# Nanobody replacements against a Trichoplax ADF-H domain

A methionine on a helix of the target, an ADF-H domain-containing protein from Trichoplax, lies beneath both the framework and CDR3 of the starting nanobody. All structures and outcomes here are computed, not measured, and real binding may differ.

Target sequence: MTSGVTLGENVLSTYDDCQLRHKYKFILFKLNDNKTQIVVEDAVTEGSYEDLLARLPEDDGRFAVYDFQYFTADGGERNKLVLIAWVPDTAKIKVKMVYASSKENLKKELNGIHLHVQATDKDELDKDDILSKLSAGGSK

Starting nanobody: QVQLVESGGGLVQPGGRLRLSCAASGFTWKKSDLQWYRQSPGTERELVAAILASTGKPDYGDSVKGRFTISRDNAKTTVYLEMNSLKPEDTATYYCSAIEGLKLYWGRGTQVTVSS

Backbone model:
């Protein structure tokens, strides 16, 4: 049972554009000012994973979806979506509680996520580590 | 398996005191944020008090600041809420909660009723 945070009007449509149409390289989600809704902060058509990491605040939380591309051993291109829950240890407890209580609702609503990553510092979001987990859990 | 078991609720007169306890097991206690929430009928759950694992510092909702004290006993893996100067507005079900990373755990709640 969720704790009262809802998805903003454009969250699902923006995610569908990313998942189904590959329109965005990544999406940033945040809580609105009164912490009642998850809203789209930005949807980026061309950007690197490092660009996403640079957007993560030191004292506040974010959810993000990034479209990781990699190649299988036979040369096939794969795209796998990763949901990142960024909640740094320096965030206020109310922020941590709202992001923690919102995670399960967001996961239920965002179909097609291949890997869920939770991080309190950027060392936990190492690109090669994520790519390794995507390869290990998938096909060759 | 995770357990959070609240106790210490009851009926008390305005101006009275109560101590709530929450015995915890089944998760990494040292790395978990610990908190109390409350909910009155017809309202959303409201943060009452919290202790961050990272700093050990307490934080309080505005309506209880100065009257309530949260504490923890690491040896007993128990979190407490000392409630002083109770008001009828404090009447609610009080829930113990823990955050282990982004895993959120809830207790079943204990009722506190402040009435003449």
């Amino acid at each position: 049972m969720t704790s009262g945070v809802t998805l903003g009007e454009n969250v699902l449509s923006t995610y569908d554009d990313c998942q189904l149409r590959h329109k965005y390289k990544f999406i940033l989600f945040k809580l609105n000012d009164n912490k009642t809704q998850i809203v789209v902060e930005d949807a980026v058509t061309e950007g690197s994973y490092e660009d996403l990491l640079a957007r993560l605040p030191e004292d506040d939380g974010r959810f993000a979806v990034y479209d990781f591309q990699y190649f299988t051993a036979d040369g096939g291109e794969r795209n796998k979506l990763v949901l990142i829950a960024w909640v740094p240890d320096t965030a206020k407890i109310k922020v941590k509680m709202v992001y923690a209580s919102s995670k399960e609702n967001l996961k239920k609503e965002l179909n097609g996520i291949h890997l869920h990553v939770q991080a309190t510092d950027k060392d936990e979001l190492d690109k090669d580590d994520i790519l390794s987990k995507l390869s290990a859990g998938g096909s060759k | 398996q995770v357990q959070l078991v609240e106790s210490g609720g009851g009926l008390v007169q305005p101006g009275g005191r109560l101590r709530l306890s929450c015995a915890a097991s089944g998760f990494t206690w040292k790395k978990s944020d610990l908190q109390w929430y409350r909910q009155s009928p017809g309202t959303e759950r409201e943060l009452v008090a919290a202790i961050l694992a990272s700093t050990g510092k307490p934080d309080y909702g505005d309506s209880v600041k100065g009257r309530f004290t949260i504490s923890r006993d690491n040896a007993k893996t128990t979190v407490y809420l000392e409630m002083n100067s109770l008001k009828p507005e404090d009447t609610a079900t009080y829930y113990c909660s823990a955050i282990e990373g982004l895993k959120l755990y809830w207790g079943r709640g204990t009722q506190v009723t402040v009435s003449s």

Numbering runs sequentially along each chain, without an antibody scheme. Each round modifies the best design so far and is compared with it.

## D33L and L52G

What do D33L in CDR1 and L52G in CDR2 do? Predicted affinity falls, and no reliable pose emerges. Both original residues rest against target I93, and D33 forms a salt bridge with target K96. Leucine cannot pair with that charge and glycine has no side chain, so either loss could be responsible.

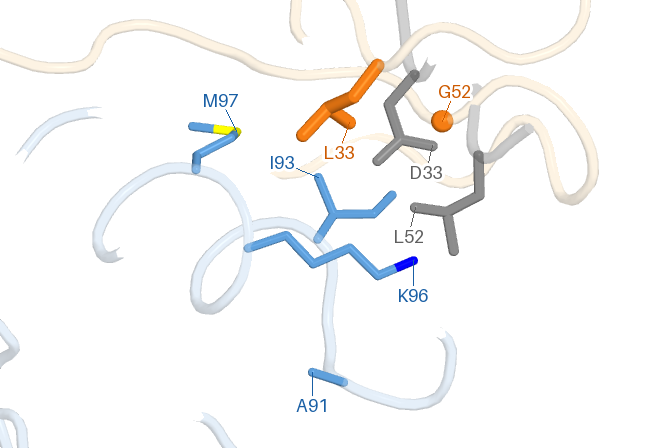
D33L and L52G near target I93 and K96, with old side chains gray, new ones orange and target residues blue. In every panel, a dashed line is a polar contact in that particular model; a bond that most other predictions lack is treated as absent in the text.

## S54D and L102T

How do S54D in CDR2 and L102T in CDR3 fare? They lower predicted affinity and leave the pose uncertain. Binder L102 sits against target A85, V87, A100, K103 and Q118, a partly nonpolar patch that may suit threonine less. Binder S54 grazes target D89, which could repel an aspartate.

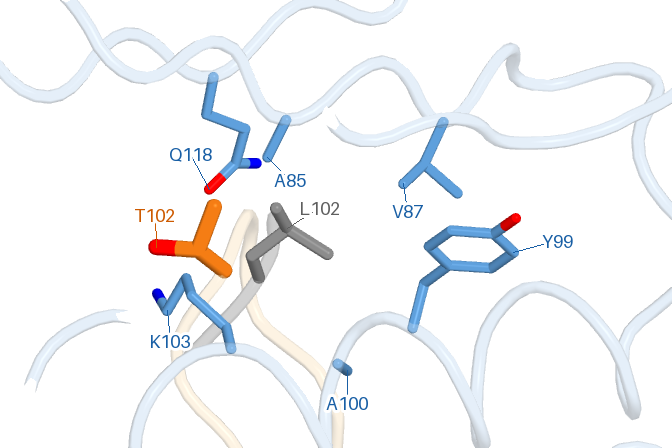
L102T laid onto the earlier design's pose, near target A85, V87 and A100.

## A50W and L102E

What follows from A50W in CDR2 with L102E? Predicted affinity drops, with no dependable pose. Binder A50 touches target I93, where tryptophan may not fit, while glutamate brings a charge to leucine's nonpolar contacts.

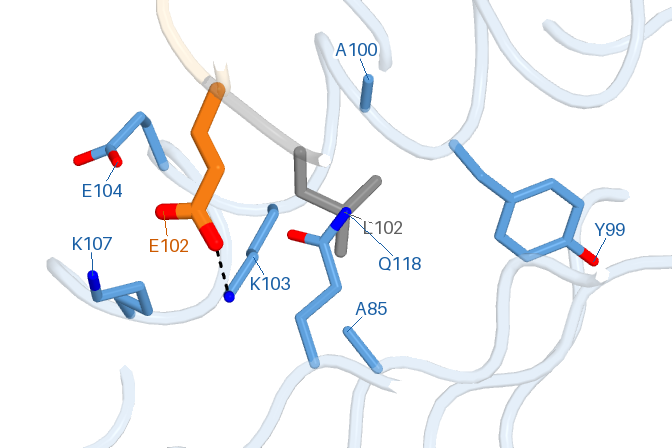
L102E near target A85, A100 and K103.

## S97T and L102N

Where do S97T and L102N, both in CDR3, lead? Predicted affinity falls, and the binder cannot be placed with confidence. Binder S97 only brushes target M97, so trading L102's packing for a polar amide seems the likelier cause.

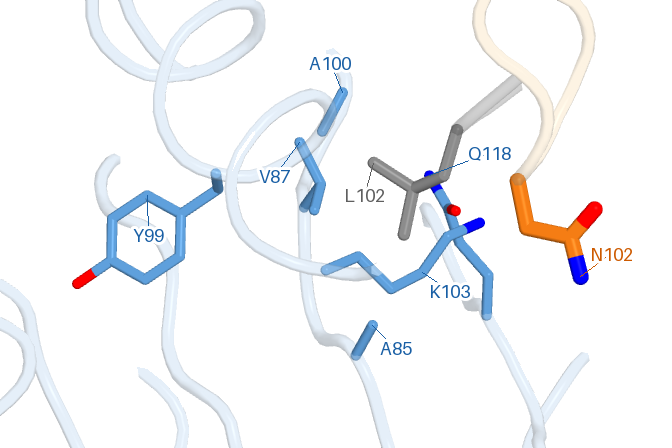
L102N near target A85, V87 and Q118.

## G101R and L102H

What about G101R and L102H in CDR3? The pair lowers predicted affinity, leaving no trustworthy pose. Binder G101 has no stable contact to lose, but histidine is more polar than L102 and differently shaped. Arginine's own effect cannot be separated out.

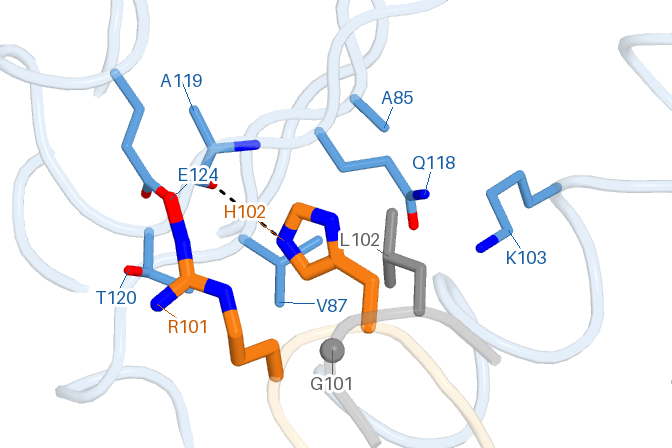
G101R and L102H near target V87, Q118 and E124.

## G101D and L104N

How does CDR3 respond to G101D and L104N? Predicted affinity declines, and the pose is unresolved. Binder L104 lies against target M97 and S101, and asparagine is probably a poorer partner for methionine. Aspartate may also restrict the loop or be repelled by target E124.

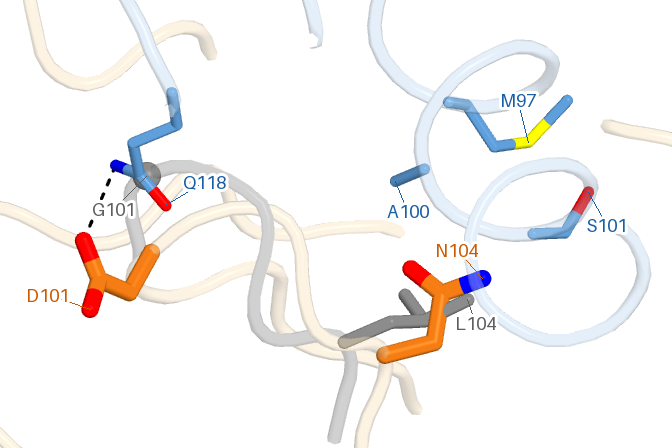
G101D and L104N near target M97 and S101.

## G101W and L102P

What happens with G101W and L102P? Predicted affinity stays about level. Binder P102 keeps leucine's contacts with target K103 and Q118 but loses A85, V87 and A100. Where glycine made no lasting contact, W101 now covers those residues plus target Y99 and T120, apparently compensating. The starting nanobody remains the best design so far.

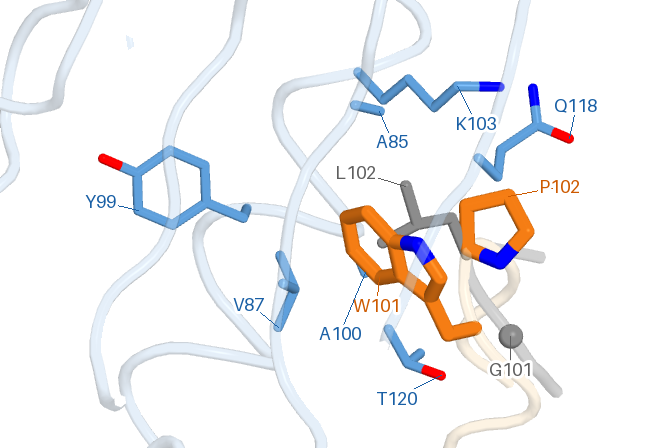
G101W and L102P near target A85, V87, Y99 and A100.

## A53F and S54I

What do A53F and S54I in CDR2 bring? Predicted affinity rises, and both replacements are kept. Binder A53 has no stable contact and S54 only skims target D89, whereas F53 and I54 both pack against that loop residue. Larger side chains plausibly close a gap, though their separate contributions are unknown.

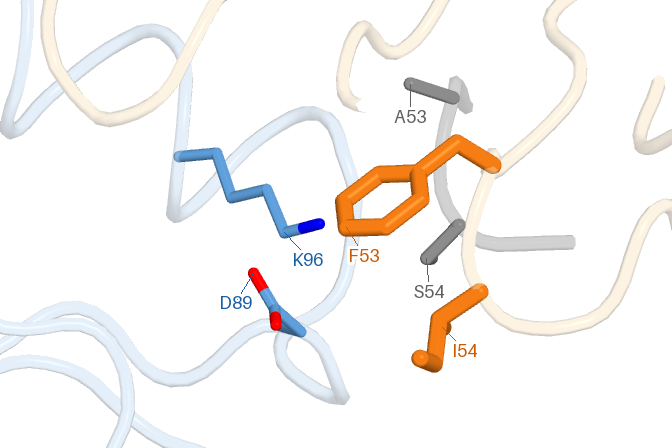
A53F and S54I near target D89.

## L52V and F53L

How do L52V and F53L in CDR2 compare? Predicted affinity falls sharply, and no convincing pose remains. Binder L52 rests on target I93 and F53 on target D89. Both replacements stay hydrophobic but are smaller, so they may fail to reach.

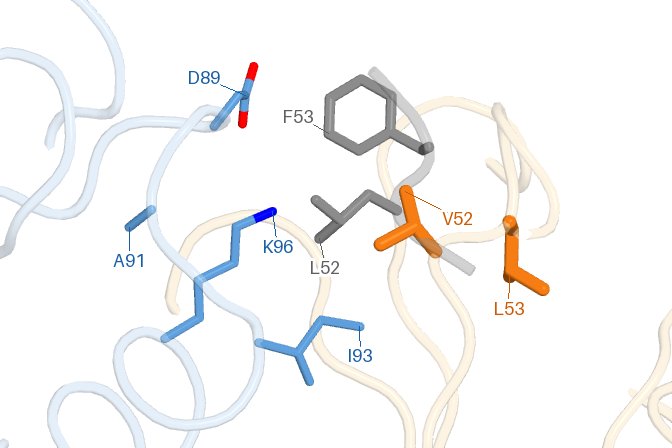
L52V and F53L near target D89 and I93.

## L52R and K103N

What comes of L52R in CDR2 and K103N in CDR3? Predicted affinity rises, and both carry forward. Binder R52 preserves leucine's packing on target I93 and adds hydrogen bonds to the backbone of target D89 and A91. Binder N103 hydrogen-bonds to target K103, where the old lysine had no steady contact. Together these gains seem to outweigh R52's proximity to positively charged target K96 and the lost packing of binder D33 on K96 and binder I54 on D89.

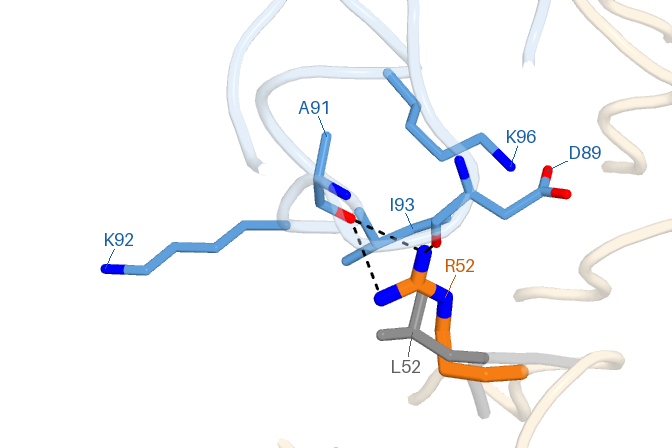
L52R near target D89, A91, I93 and K96.

## R52Y and L102S

What is the effect of R52Y with L102S? Predicted affinity goes down. Binder Y52 packs on target K92 and I93 and hydrogen-bonds to I93's backbone, but loses arginine's bonds to D89 and A91. Binder S102 gains hydrogen bonds with target K103 and Q118 while giving up A85. The new polar contacts apparently do not repay the losses.

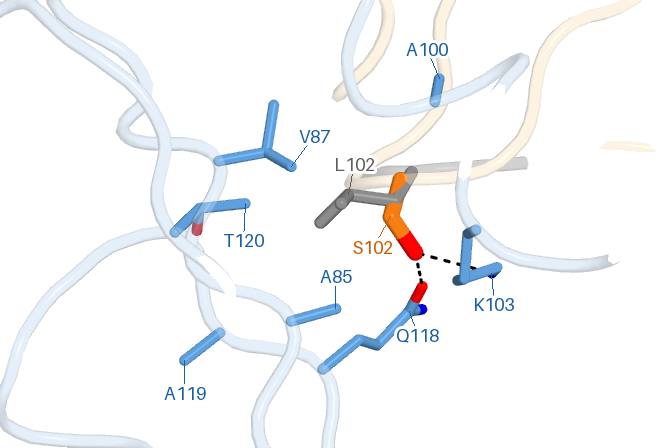
L102S near target A85, V87, K103 and Q118.

## E100L and L104F

How do E100L and L104F in CDR3 turn out? Predicted affinity falls steeply, without a reliable pose. Phenylalanine may be too bulky for L104's place against target M97 and S101. Binder E100 only grazes target Q118, but its removal may matter too.

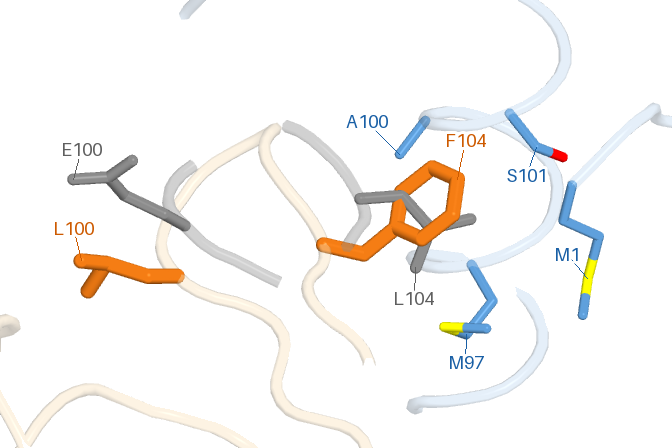
E100L and L104F near target M97 and S101.

## W29F and E100A

What results from W29F in CDR1 with E100A? There is a large fall in predicted affinity. Binder position 29 has no steady target contact before or after, and A100 loses only glutamate's faint touch on target Q118. Elsewhere, binder L47 leaves target K94, while binder I54 and L102 gain packing on target D89 and A119, respectively. These contacts do not explain so large a fall.

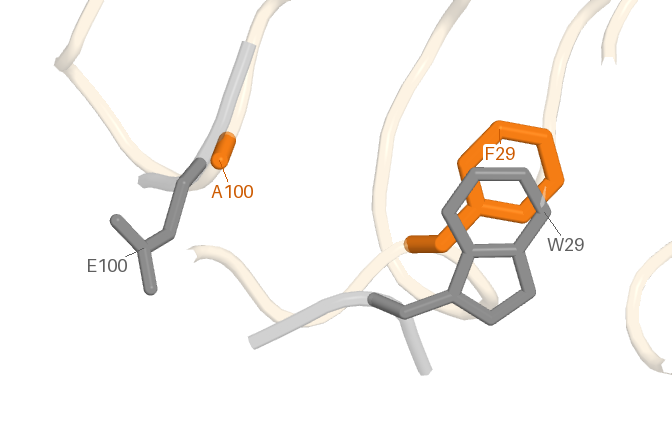
W29F and E100A, with no target residue close enough to be drawn.

## I54K and L102R

What do I54K and L102R produce? Predicted affinity plunges, and the pose becomes uncertain. Binder I54 is only just touching target D89, so the likelier cause is arginine, which replaces L102's packing on target A85 and V87 with a long, charged side chain near target K103.

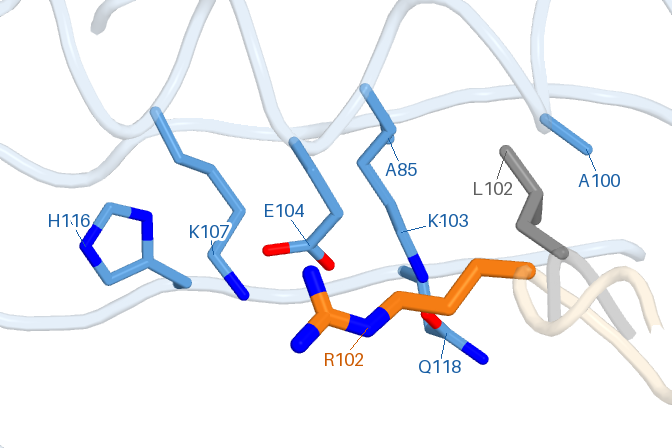
L102R laid onto the earlier design's pose, near target A85, K103 and K107.

## F53N and E100W

How does the design take F53N and E100W? Predicted affinity falls. Binder N53 loses phenylalanine's packing on target D89, and W100 makes no lasting contact where glutamate brushed target Q118. Binder N103 also loses its hydrogen bond to target K103, and new packing of binder L104 on target A100 seems not to compensate.

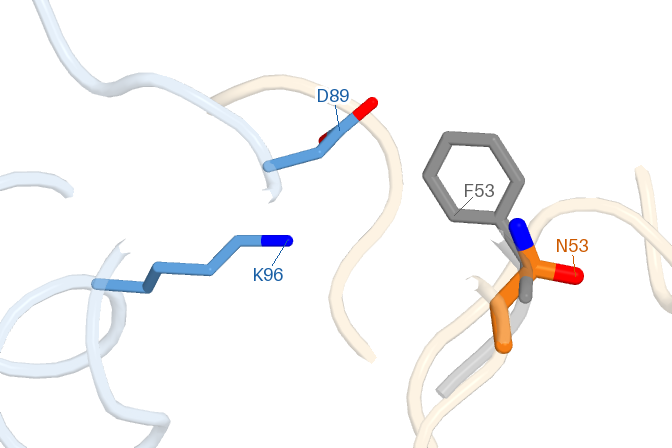
F53N near target D89 and K96.

## G101K and L102V

What changes with G101K and L102V? Predicted affinity rises, and both are kept. Binder G101 only skims target K96 and T120, whereas K101 packs on target Q118 and T120 and forms a salt bridge with E124. Binder V102 retains leucine's contacts, adds target A100 and makes a further backbone hydrogen bond to target Q118. Charge pairing beside a preserved hydrophobic contact plausibly explains the gain, though neither replacement is tested alone.

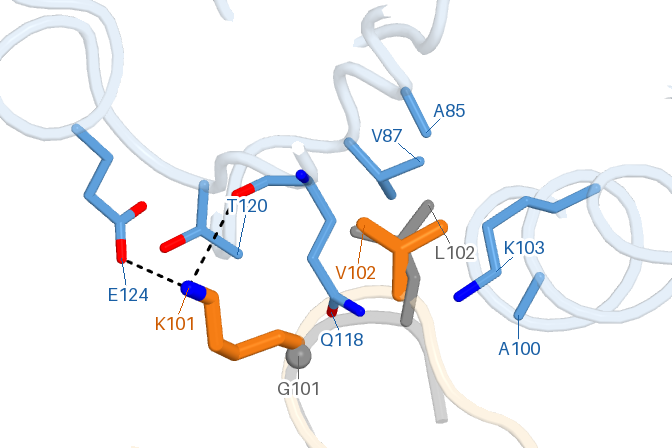
G101K and L102V near target V87, Q118, T120 and E124.

## L52R, A53F, S54I, G101K, L102V and K103N together

The best design overall carries these replacements. Its predicted affinity is far above that of the starting nanobody, and its interface is modelled with confidence.

Final nanobody: QVQLVESGGGLVQPGGRLRLSCAASGFTWKKSDLQWYRQSPGTERELVAAIRFITGKPDYGDSVKGRFTISRDNAKTTVYLEMNSLKPEDTATYYCSAIEKVNLYWGRGTQVTVSS

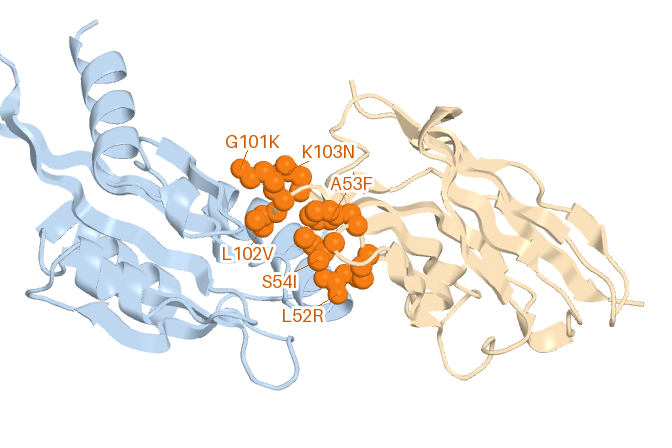
The whole final complex, with the target pale blue, the binder pale orange and side chains that differ from the start as orange spheres.

The predictions favor nonpolar cover for the target's helical face: binder Y37, I99 and L104 on M97, L47 on K94, and A50 on I93, with binder D33 pairing with target K96. The target's patch around A85, V87 and A100 suits valine or leucine at binder position 102. Beside it, binder K101 reaches target E124, and binder N103 hydrogen-bonds to target K103 and Q118. At the target's D89 loop, the predictions favor binder R52 for backbone hydrogen bonds and bulky F53 and I54 for packing.

They disfavor polar or charged residues at binder position 102, smaller side chains at 52 and 53, and replacing binder E100 or L104. Because every replacement comes paired with another, these preferences remain inferences.